Target: nucleotidyltransferase domain-containing protein from an unclassified *Treponema*

Target sequence: MDTPSLDPVIATLLAELRASLGPAIREVWLFGSRARGDAQDGSDYDLLVVANGEVSDLKRKVQDAEWACMELHNALVSSIVYTEAQWDERKQTPFGWNIQREGKLVA

Starting binder, a nanobody: QVQLQESGGGLVQPGGSLRLSCAASGSISSIYALGWYRQPPGKQREWVATILKSGNINYADSVKGRFAISRDNAKNTVYLQMNDLKPEDTAVYYCNALLKGSVSWGQGTQVTVSS

Folding the sequences together gives this model.
Amino acid sequence: MDTPSLDPVIATLLAELRASLGPAIREVWLFGSRARGDAQDGSDYDLLVVANGEVSDLKRKVQDAEWACMELHNALVSSIVYTEAQWDERKQTPFGWNIQREGKLVA
Amino acid sequence: QVQLQESGGGLVQPGGSLRLSCAASGSISSIYALGWYRQPPGKQREWVATILKSGNINYADSVKGRFAISRDNAKNTVYLQMNDLKPEDTAVYYCNALLKGSVSWGQGTQVTVSS
């Protein structure tokens, strides 16, 4: 109880992101059906990764983390990657409101 | 499944050092990722350091340059060497291990930095 995450797929994603990006990671959100609790077996994991850095580098490292989840758990992770500035802008949209209301902050 | 047990916590003065150990019940060479986290009094658990099976390592900004994570596959143990300890490092320290289909956490070891 009270561990950051018991889901090994999310734990794998976070471990990869921590190793490659470290403190550049600012927020990671789970959203979609798994955040709402209505996911079926095999459902995608929908993640938002907010990090500091150059966007193409961030996307590449997130893709590597997604690949690790597929290889280790046979799980599909679909991530959206924003810088902090991009997330600040997107918070004020219906998409951002949904994440903040339905999503779960996992890091 | 892997069981983890932390040790090495204690009371230390500012500027001192401690080495935490996290012993695994199985071979750590098969573990995908090992990490250290801490929970300061009254605060949320926060990430400290990660080491992947590949050997990639990273640290939180607050500990970089002072803490070092390492592992000894022969002893099935991951370590956190903590140097130049500060009162802000006071926390319960937890290790975790990530394997195919599972994540394991230790029960924690208390580190207290006080003059």
């Amino acid at each position: 109880m009270d561990t950051p995450s018991l889901d090994p797929v999310i734990a794998t994603l976070l471990a990869e992101l921590r190793a490659s990006l470290g403190p550049a990671i600012r927020e990671v959100w789970l959203f979609g059906s798994r955040a709402r609790g209505d996911a079926q077996d095999g459902s995608d994991y929908d993640l938002l990764v907010v990090a500091n850095g150059e966007v193409s580098d961030l996307k590449r490292k997130v893709q590597d983390a997604e690949w690790a989840c597929m290889e280790l758990h046979n799980a599909l992770v679909s991530s959206i990657v924003y810088t902090e500035a991009q997330w600040d802008e997107r918070k004020q949209t219906p998409f951002g409101w949904n994440i903040q209301r339905e999503g779960k902050l996992v890091a | 499944q892997v069981q983890l047990q932390e040790s090495g916590g204690g009371l230390v003065q500012p500027g001192g050092s401690l080495r935490l150990s996290c012993a695994a019940s199985g071979s750590i060479s098969s573990i995908y990722a090992l990490g250290w986290y801490r929970q300061p009094p009254g605060k949320q658990r926060e990430w400290v350091a990660t080491i992947l099976k590949s050997g990639n390592i990273n640290y939180a900004d607050s500990v970089k340059g002072r803490f070092a994570i390492s592992r000894d596959n022969a002893k099935n143990t991951v370590y956190l060497q903590m140097n130049d300890l500060k009162p802000e490092d006071t926390a319960v320290y937890y290790c975790n291990a990530l394997l195919k289909g599972s994540v394991s956490w230790g029960q924690g070891t208390q580190v207290t930095v006080s003059s």

Both the structures and the binding outcomes below were computed from modelled complexes of target and binder; none was measured.

### Trial 1: positions 99 and 100

Two neighbours in the third binding loop (CDR3) were changed, counting residues sequentially along the chain: leucine 99 to glutamine and lysine 100 to arginine. Leu99 had only grazed the target's Leu72 and His73, while Lys100 had packed against Leu72.

Looking at the pair, the predicted binding verdict was favorable, by a plain margin, and both changes were carried into the working design. Arg100 still packed on the target's Leu72, and its side chain now also hydrogen-bonded to the backbone of Glu71 and Leu72. Gln99 made the same light contact as before. Elsewhere, the binder's Leu98 gained contact with Leu72 and its Trp105 with Ser5. Arginine's larger polar group probably helped, though the pair was not separated.

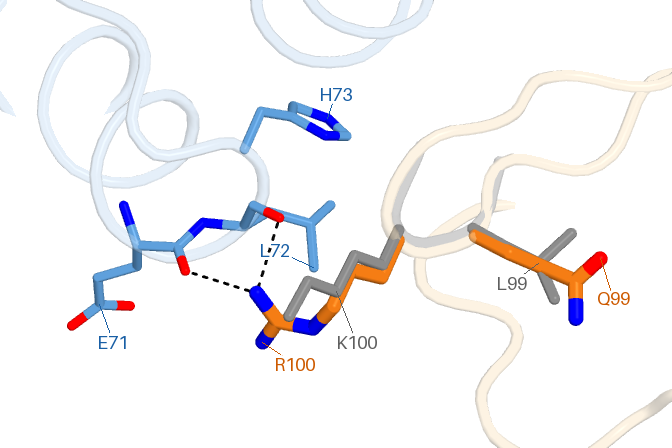
Lysine 100 to arginine and leucine 99 to glutamine, with the old side chains in gray, the new ones in orange and the target's Glu71, Leu72 and His73 in blue. Each close-up shows one of several predicted models, with close polar atoms joined by dashes; the description keeps to bonds found in a majority of the models.

### Trial 2: positions 98 and 103

Two CDR3 residues facing the target's first long helix were changed: leucine 98 to valine and valine 103 to leucine. Leu98 had packed on Pro8, Ala11, Thr12 and Leu72 of the target, and Val103 on Leu6, Pro8 and Ala11.

Together, these changes were predicted to render the binder neither more nor less potent at binding the target, so the working design stayed as it was. The smaller Val98 kept Ala11 and Thr12 but lost Pro8 and Leu72, whereas Leu103 kept all three of its partners. The two changes may have offset each other, or neither may have mattered much; the contacts do not say which.

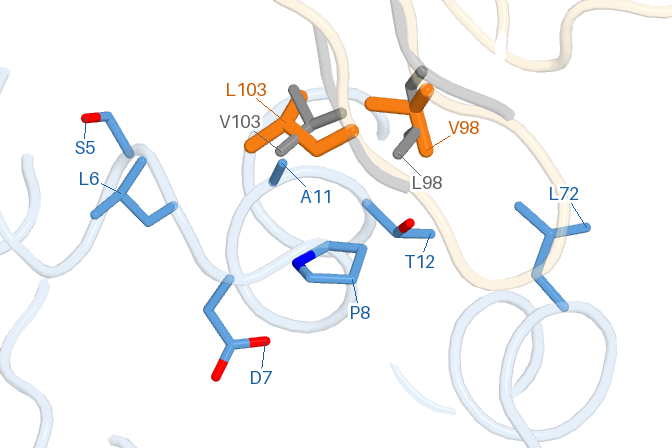
Leucine 98 to valine and valine 103 to leucine, near the target's Leu6, Pro8, Ala11, Thr12 and Leu72.

### Trial 3: positions 52 and 99

Leucine 52 to valine, in the second binding loop (CDR2), was combined with glutamine 99 to valine in CDR3. Leu52 had packed on the target's Ala15 and Ala19; Gln99 had only brushed Leu72 and His73.

After these changes, the binder was predicted to show a large loss in affinity relative to the working design, which was kept. Val52 held Ala19 but no longer reached Ala15, and Val99 touched the target as lightly as glutamine had. Further away, the binder's Arg45 lost a hydrogen bond to Ser5, and Leu98 lost Pro8 and Leu72. Valine's smaller side chain probably filled the space by the two alanines less well, but the share owed to position 99 is unknown.

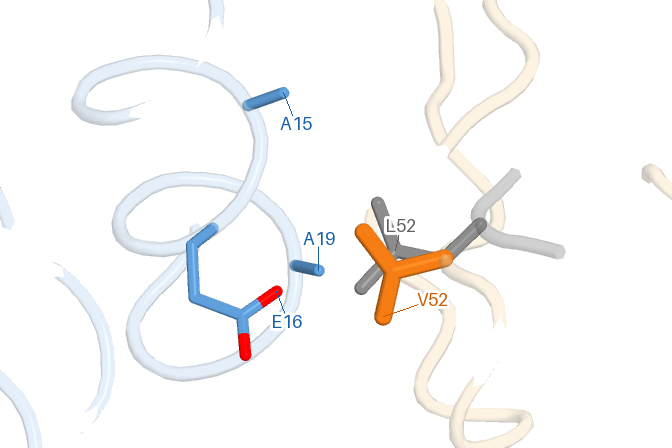
Leucine 52 to valine, beside the target's Ala15, Glu16 and Ala19.

### Trial 4: position 98

The single change was leucine 98 to isoleucine, in CDR3. Leu98 had packed on the target's Pro8, Ala11, Thr12 and Leu72.

Looking at leucine 98 to isoleucine, the predicted binding verdict was favorable, again by a plain margin, and Ile98 entered the working design. It packed on Ala11 and Thr12 only. Isoleucine is as large and as greasy as leucine but branches differently, and the shorter contact list does not explain the gain.

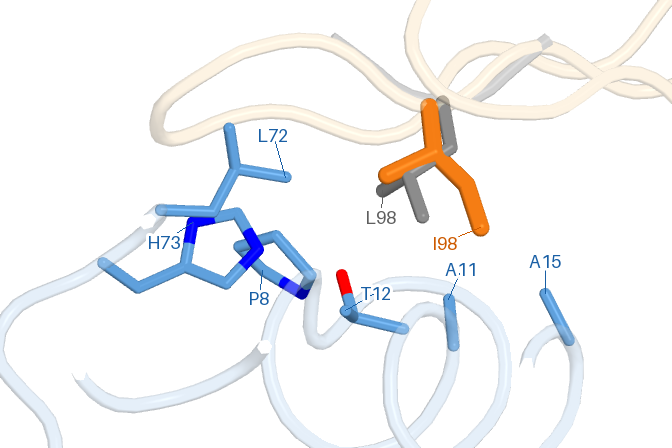
Leucine 98 to isoleucine, near the target's Pro8, Ala11, Thr12 and Leu72.

### Trial 5: position 103

Valine 103 to isoleucine was tried alone. Val103, late in CDR3, had packed on the target's Leu6, Pro8 and Ala11.

This change was predicted to render the binder less potent at binding the target, by a plain margin, and it was not kept. Ile103 packed on Ser5 and Leu6, giving up Pro8 and Ala11. The added bulk probably did not fit the space that valine had filled.

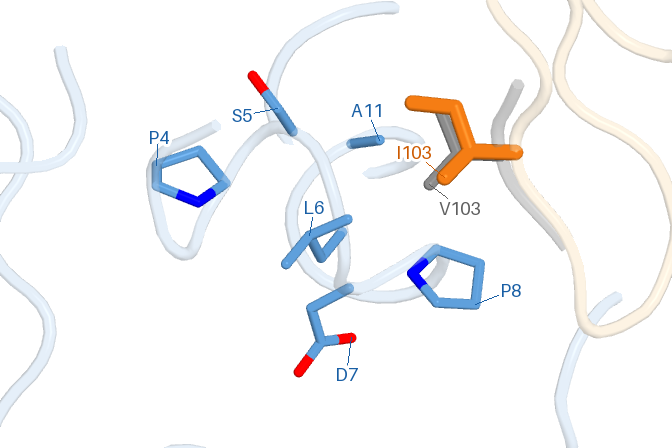
Valine 103 to isoleucine, near the target's Ser5, Leu6, Pro8 and Ala11.

### Trial 6: positions 32 and 98

Tyrosine 32 to serine, in the first binding loop (CDR1), was joined to isoleucine 98 to tyrosine in CDR3. Tyr32 had packed on the target's Thr12, Glu16 and Leu72 and hydrogen-bonded to Glu16. Ile98 had packed on Ala11 and Thr12.

After these changes, the binder was predicted to show a large loss in affinity relative to the working design, which was unchanged. The model could not place the variant on the target with confidence, so its new contacts cannot be read. Serine has no ring to replace tyrosine's packing, and tyrosine is much bulkier than isoleucine; either could have contributed.

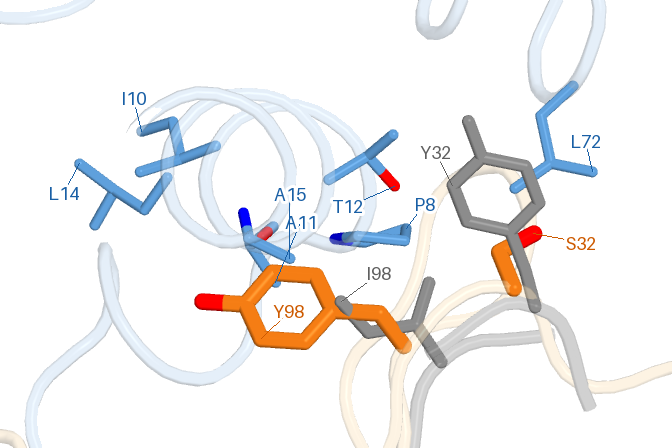
Tyrosine 32 to serine and isoleucine 98 to tyrosine, laid onto the earlier design's pose near the target's Ala11, Thr12 and Leu72.

### Trial 7: positions 32 and 56

Tyrosine 32 to alanine was paired with asparagine 56 to glutamate, in CDR2. Tyr32 had held Thr12, Glu16 and Leu72 of the target, with a hydrogen bond to Glu16. Asn56 had made only slight contact with Ala19.

Looking at the pair, the predicted binding verdict was strongly unfavorable, and neither change was kept. Ala32 retained only Leu72, while Glu56 still just grazed Ala19. The binder's Val103 also lost Leu6 and Ala11, and its Trp105 lost Met1. Alanine has neither the ring nor the hydroxyl of tyrosine, which probably accounts for much of the damage, though glutamate 56 was not tested alone.

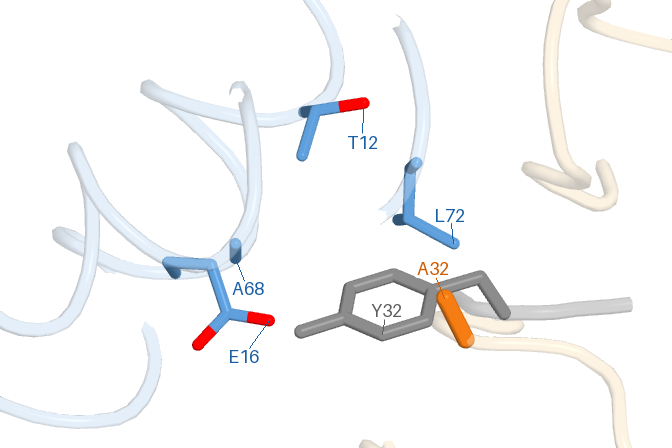
Tyrosine 32 to alanine, near the target's Thr12, Glu16, Ala68 and Leu72.

### Trial 8: positions 28 and 34

Two CDR1 residues were changed: isoleucine 28 to valine and leucine 34 to asparagine. Neither had a steady contact with the target.

The pair was predicted to render the binder more potent at binding the target, by a plain margin, and both changes joined the working design. Val28 and Asn34 made no steady contact either. Any benefit was therefore probably indirect, and the contacts show neither its cause nor which change supplied it.

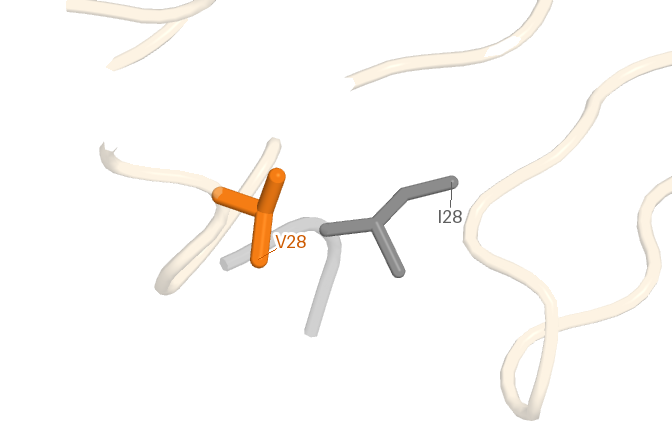
Isoleucine 28 to valine, with no target residue close enough to be drawn.

### Trial 9: positions 32 and 52

Tyrosine 32 to isoleucine was combined with leucine 52 to threonine. Tyr32 had packed on the target's Thr12, Glu16 and Leu72 and hydrogen-bonded to Glu16; Leu52 had packed on Ala15 and Ala19.

After these changes, the binder was predicted to show a large loss in affinity relative to the working design, and both were dropped. No reliable placement emerged, so no new contacts can be described. Isoleucine is greasy but lacks tyrosine's ring and hydroxyl, and threonine is smaller and more polar than leucine. Both swaps probably suited their surroundings poorly, but their effects cannot be separated.

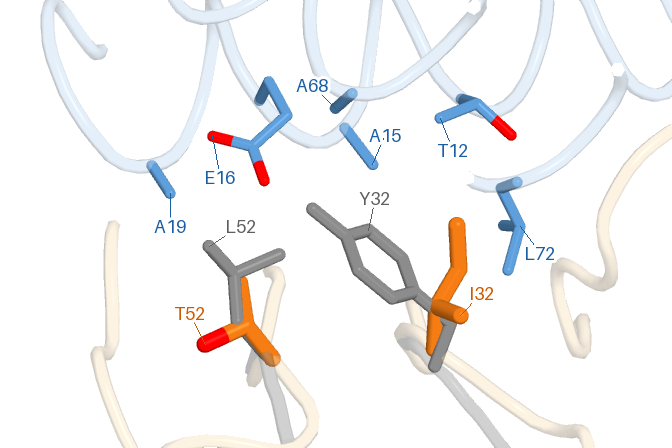
Tyrosine 32 to isoleucine and leucine 52 to threonine, laid onto the earlier design's pose near the target's Thr12, Ala15, Glu16, Ala19 and Leu72.

### Trial 10: position 103

Valine 103 to proline was the only change. Val103 had packed on the target's Leu6, Pro8 and Ala11.

Looking at valine 103 to proline, the predicted binding verdict was unfavorable, by a plain margin, and valine stayed. Pro103 kept Leu6 and Ala11 but lost Pro8. Arg100 gained a backbone hydrogen bond to His73 but lost its side chain's bond to the backbone of Glu71. Gly101 lost its own backbone bond to His73, and Arg45 lost a salt bridge with Asp2. The net loss of polar contacts probably outweighed the one gained.

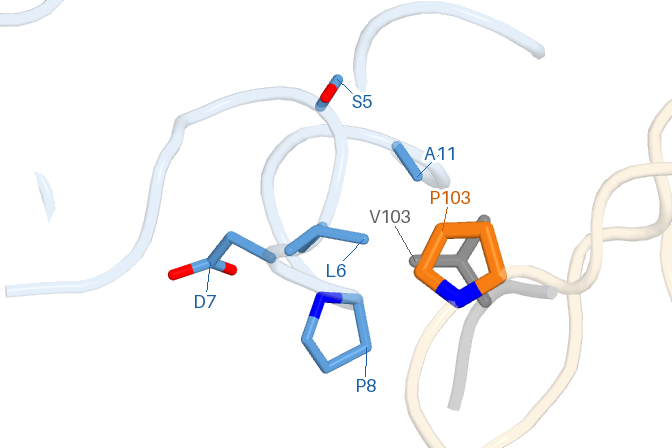
Valine 103 to proline, near the target's Leu6, Pro8 and Ala11.

### Trial 11: position 52

Leucine 52 to arginine was tried alone in CDR2. Leu52 had packed on the target's Ala15 and Ala19.

The change was predicted to render the binder far less potent at binding the target, and it was not kept. Arg52 formed a salt bridge with Glu16 and still packed on Ala19, but lost Ala15. The binder's Tyr32 lost Thr12, its Arg45 lost the salt bridge with Asp2, and its Trp47 lost Gly22. A large charged side chain probably sat poorly beside small, nonpolar alanines, and the new salt bridge did not make up for it.

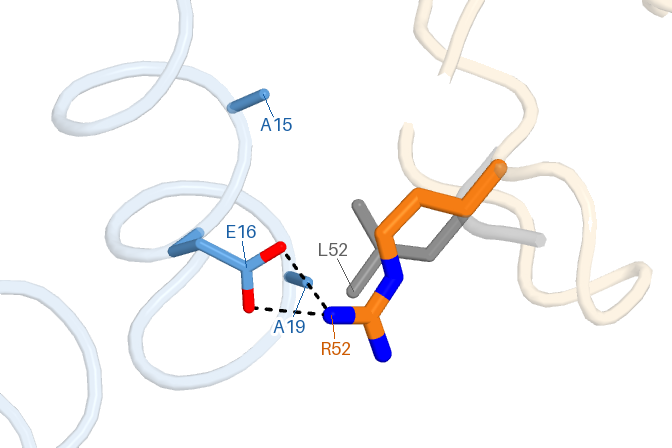
Leucine 52 to arginine, near the target's Ala15, Glu16 and Ala19.

### Trial 12: positions 100 and 101

Two adjacent CDR3 residues were changed: arginine 100 to isoleucine and glycine 101 to proline. Arg100 had packed on the target's Leu72, with side-chain hydrogen bonds to the backbone of Glu71 and Leu72. Gly101 had made a backbone hydrogen bond to His73.

After these changes, the binder was predicted to show a large loss in affinity relative to the working design, which stood. The variant had no trustworthy placement from which to read contacts. Isoleucine has no polar group to replace arginine's hydrogen bonds, a likely part of the loss, but the effect of proline was not isolated.

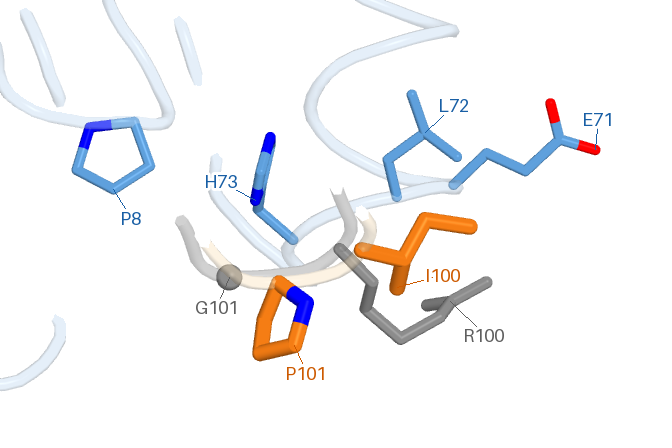
Arginine 100 to isoleucine and glycine 101 to proline, near the target's Glu71, Leu72 and His73.

### Trial 13: position 32

Tyrosine 32 to glycine was tried alone. Tyr32 had packed on the target's Thr12, Glu16 and Leu72 and hydrogen-bonded to Glu16.

Looking at tyrosine 32 to glycine, the predicted binding verdict was strongly unfavorable, and tyrosine was retained. Gly32 only grazed Leu72. The binder's Leu52 picked up Glu16, but Tyr37 lost a hydrogen bond to Arg18, and Arg45 lost both its salt bridge with Asp2 and its hydrogen bond to Ser5. Glycine has no side chain to fill the gap, which probably explains much of the loss.

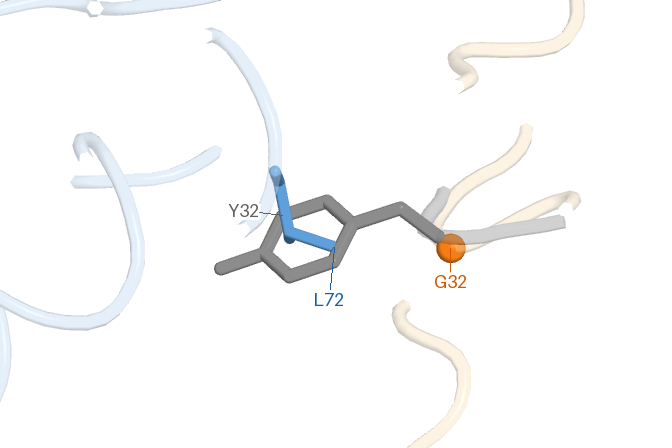
Tyrosine 32 to glycine, with the old binder laid onto the new pose near the target's Leu72.

### Trial 14: position 98

Isoleucine 98 to leucine restored the starting residue within the otherwise updated working design. Ile98 now packed on the target's Ala11.

The change was predicted to render the binder less potent at binding the target, by a plain margin, so isoleucine stayed. Leu98 packed on Ala11 just as isoleucine had, while the binder's Arg45 lost its salt bridge with Asp2. That lost charge pairing may have contributed, but the contacts at position 98 itself do not explain the result.

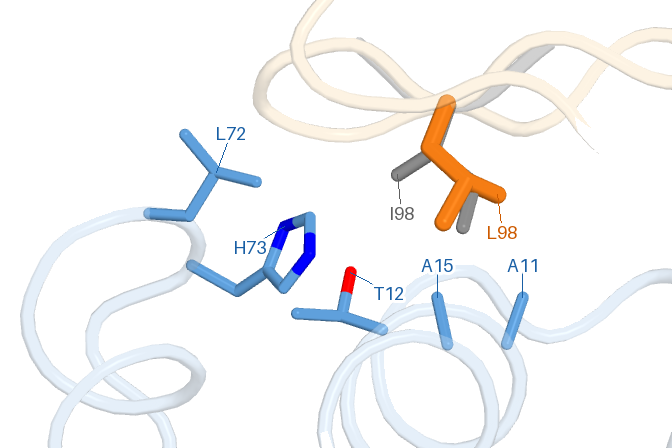
Isoleucine 98 to leucine, near the target's Ala11, Thr12 and Leu72.

### Trial 15: positions 99 and 103

Glutamine 99 to asparagine was combined with valine 103 to tyrosine. Gln99 had lightly touched the target's Leu72 and His73; Val103 had packed on Leu6, Pro8 and Ala11.

After these changes, the binder was predicted to show a large loss in affinity relative to the working design, and neither was adopted. Asn99 touched the same two residues lightly, and Tyr103 kept all three of its partners. Around them, Tyr37 gained packing and a hydrogen bond with Asp2, and Gln44 gained Met1. Arg45 lost its salt bridge with Asp2 and its hydrogen bond to Ser5, and Thr50 lost Ala15. Tyrosine's bulk may have disturbed these neighbours, though asparagine's part is unknown.

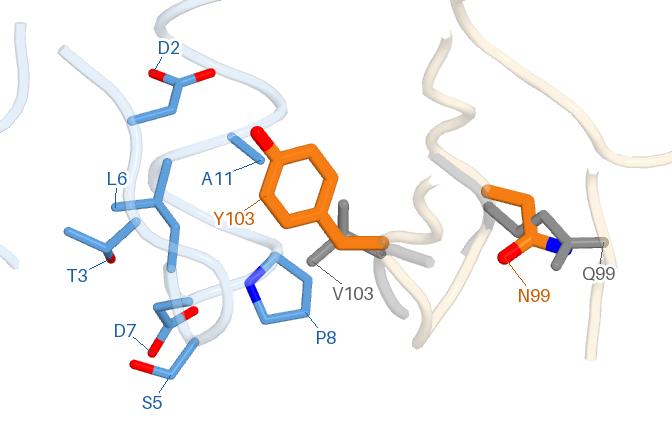
Valine 103 to tyrosine and glutamine 99 to asparagine, near the target's Asp2, Ser5, Leu6, Pro8 and Ala11.

### Trial 16: position 98

Isoleucine 98 to tyrosine, seen earlier alongside a change at position 32, was now tried alone. Ile98 had packed on the target's Ala11.

Looking at isoleucine 98 to tyrosine, the predicted binding verdict was strongly unfavorable, and the working design kept isoleucine. The model again gave no dependable placement, so there are no new contacts to report. The large aromatic ring was probably too bulky for a place that isoleucine suited.

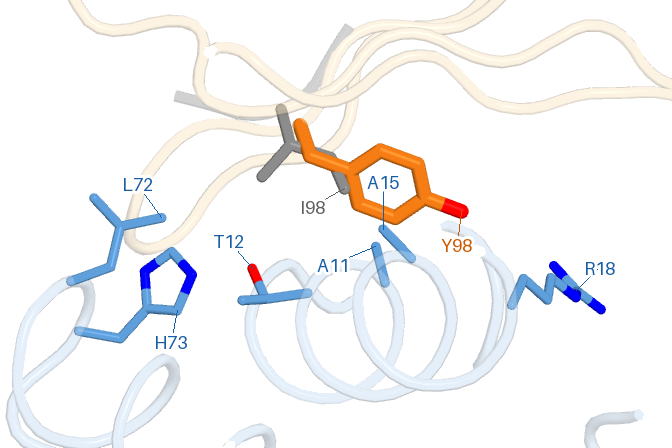
Isoleucine 98 to tyrosine, laid onto the earlier design's pose near the target's Ala11, Thr12, Ala15 and Leu72.

### Trial 17: positions 32 and 101

Tyrosine 32 to phenylalanine was paired with glycine 101 to histidine. Tyr32 had packed on the target's Thr12, Glu16 and Leu72 and hydrogen-bonded to Glu16. Gly101 had made a backbone hydrogen bond to His73.

The pair was predicted to render the binder far less potent at binding the target, and neither change was kept. Phe32 packed only on Leu72, and His101 merely grazed Pro8, without the backbone bond to His73. Arg45 lost its salt bridge with Asp2, and Arg100 its bond to the backbone of Glu71. Phenylalanine keeps the ring but lacks the hydroxyl, so it could not preserve the hydrogen bond to Glu16; how much histidine added is unresolved.

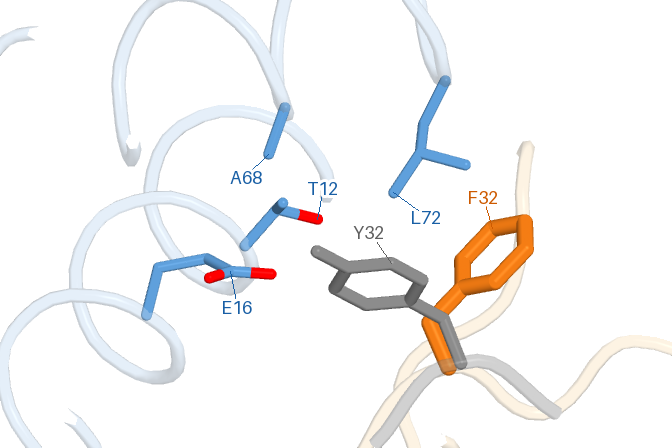
Tyrosine 32 to phenylalanine, near the target's Thr12, Glu16, Ala68 and Leu72.

### Final design and lessons

The best design was the one standing after trial 8. It carried isoleucine 28 to valine, leucine 34 to asparagine, leucine 98 to isoleucine, leucine 99 to glutamine and lysine 100 to arginine, and was predicted to bind far better than the starting binder.

Final design: QVQLQESGGGLVQPGGSLRLSCAASGSVSSIYANGWYRQPPGKQREWVATILKSGNINYADSVKGRFAISRDNAKNTVYLQMNDLKPEDTAVYYCNAIQRGSVSWGQGTQVTVSS

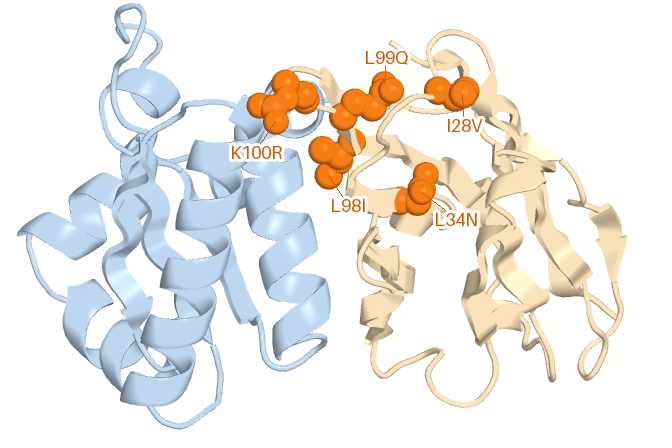
The whole final complex, with the target in pale blue, the binder in pale orange and the side chains that differ from the start as orange spheres.

The predictions favor a binder that covers the target's first long helix with fitted nonpolar side chains and secures the edges with polar contacts. Position 32 calls for tyrosine, which combines an aromatic ring against Thr12, Glu16 and Leu72 with a hydrogen bond to Glu16. Glycine alone was far worse, and every other replacement there fell in a pair that was also far worse.

Position 52 favors leucine against Ala15 and Ala19. Arginine should be avoided despite its salt bridge with Glu16; valine and threonine also look poor, though they were tried only in pairs. Position 98 favors isoleucine over leucine, for reasons the contacts leave open, and strongly disfavors tyrosine. Position 103 suits valine, beside Leu6, Pro8 and Ala11. Isoleucine and proline were worse there, tyrosine fared badly in a pair, and leucine was tolerated alongside valine 98.

At position 100, a long side chain that can both pack on Leu72 and hydrogen-bond to the backbone of Glu71 and Leu72 looks best, which points to arginine, though it was introduced together with glutamine 99. Glycine 101 is best left alone for its backbone bond to His73, with the caution that both replacements came in pairs. Arg45 also deserves protection: its salt bridge with Asp2 disappeared in several of the weaker variants, although it was never changed directly. Finally, the gain from positions 28 and 34 suggests that residues without target contact can still matter, even when the model does not show why.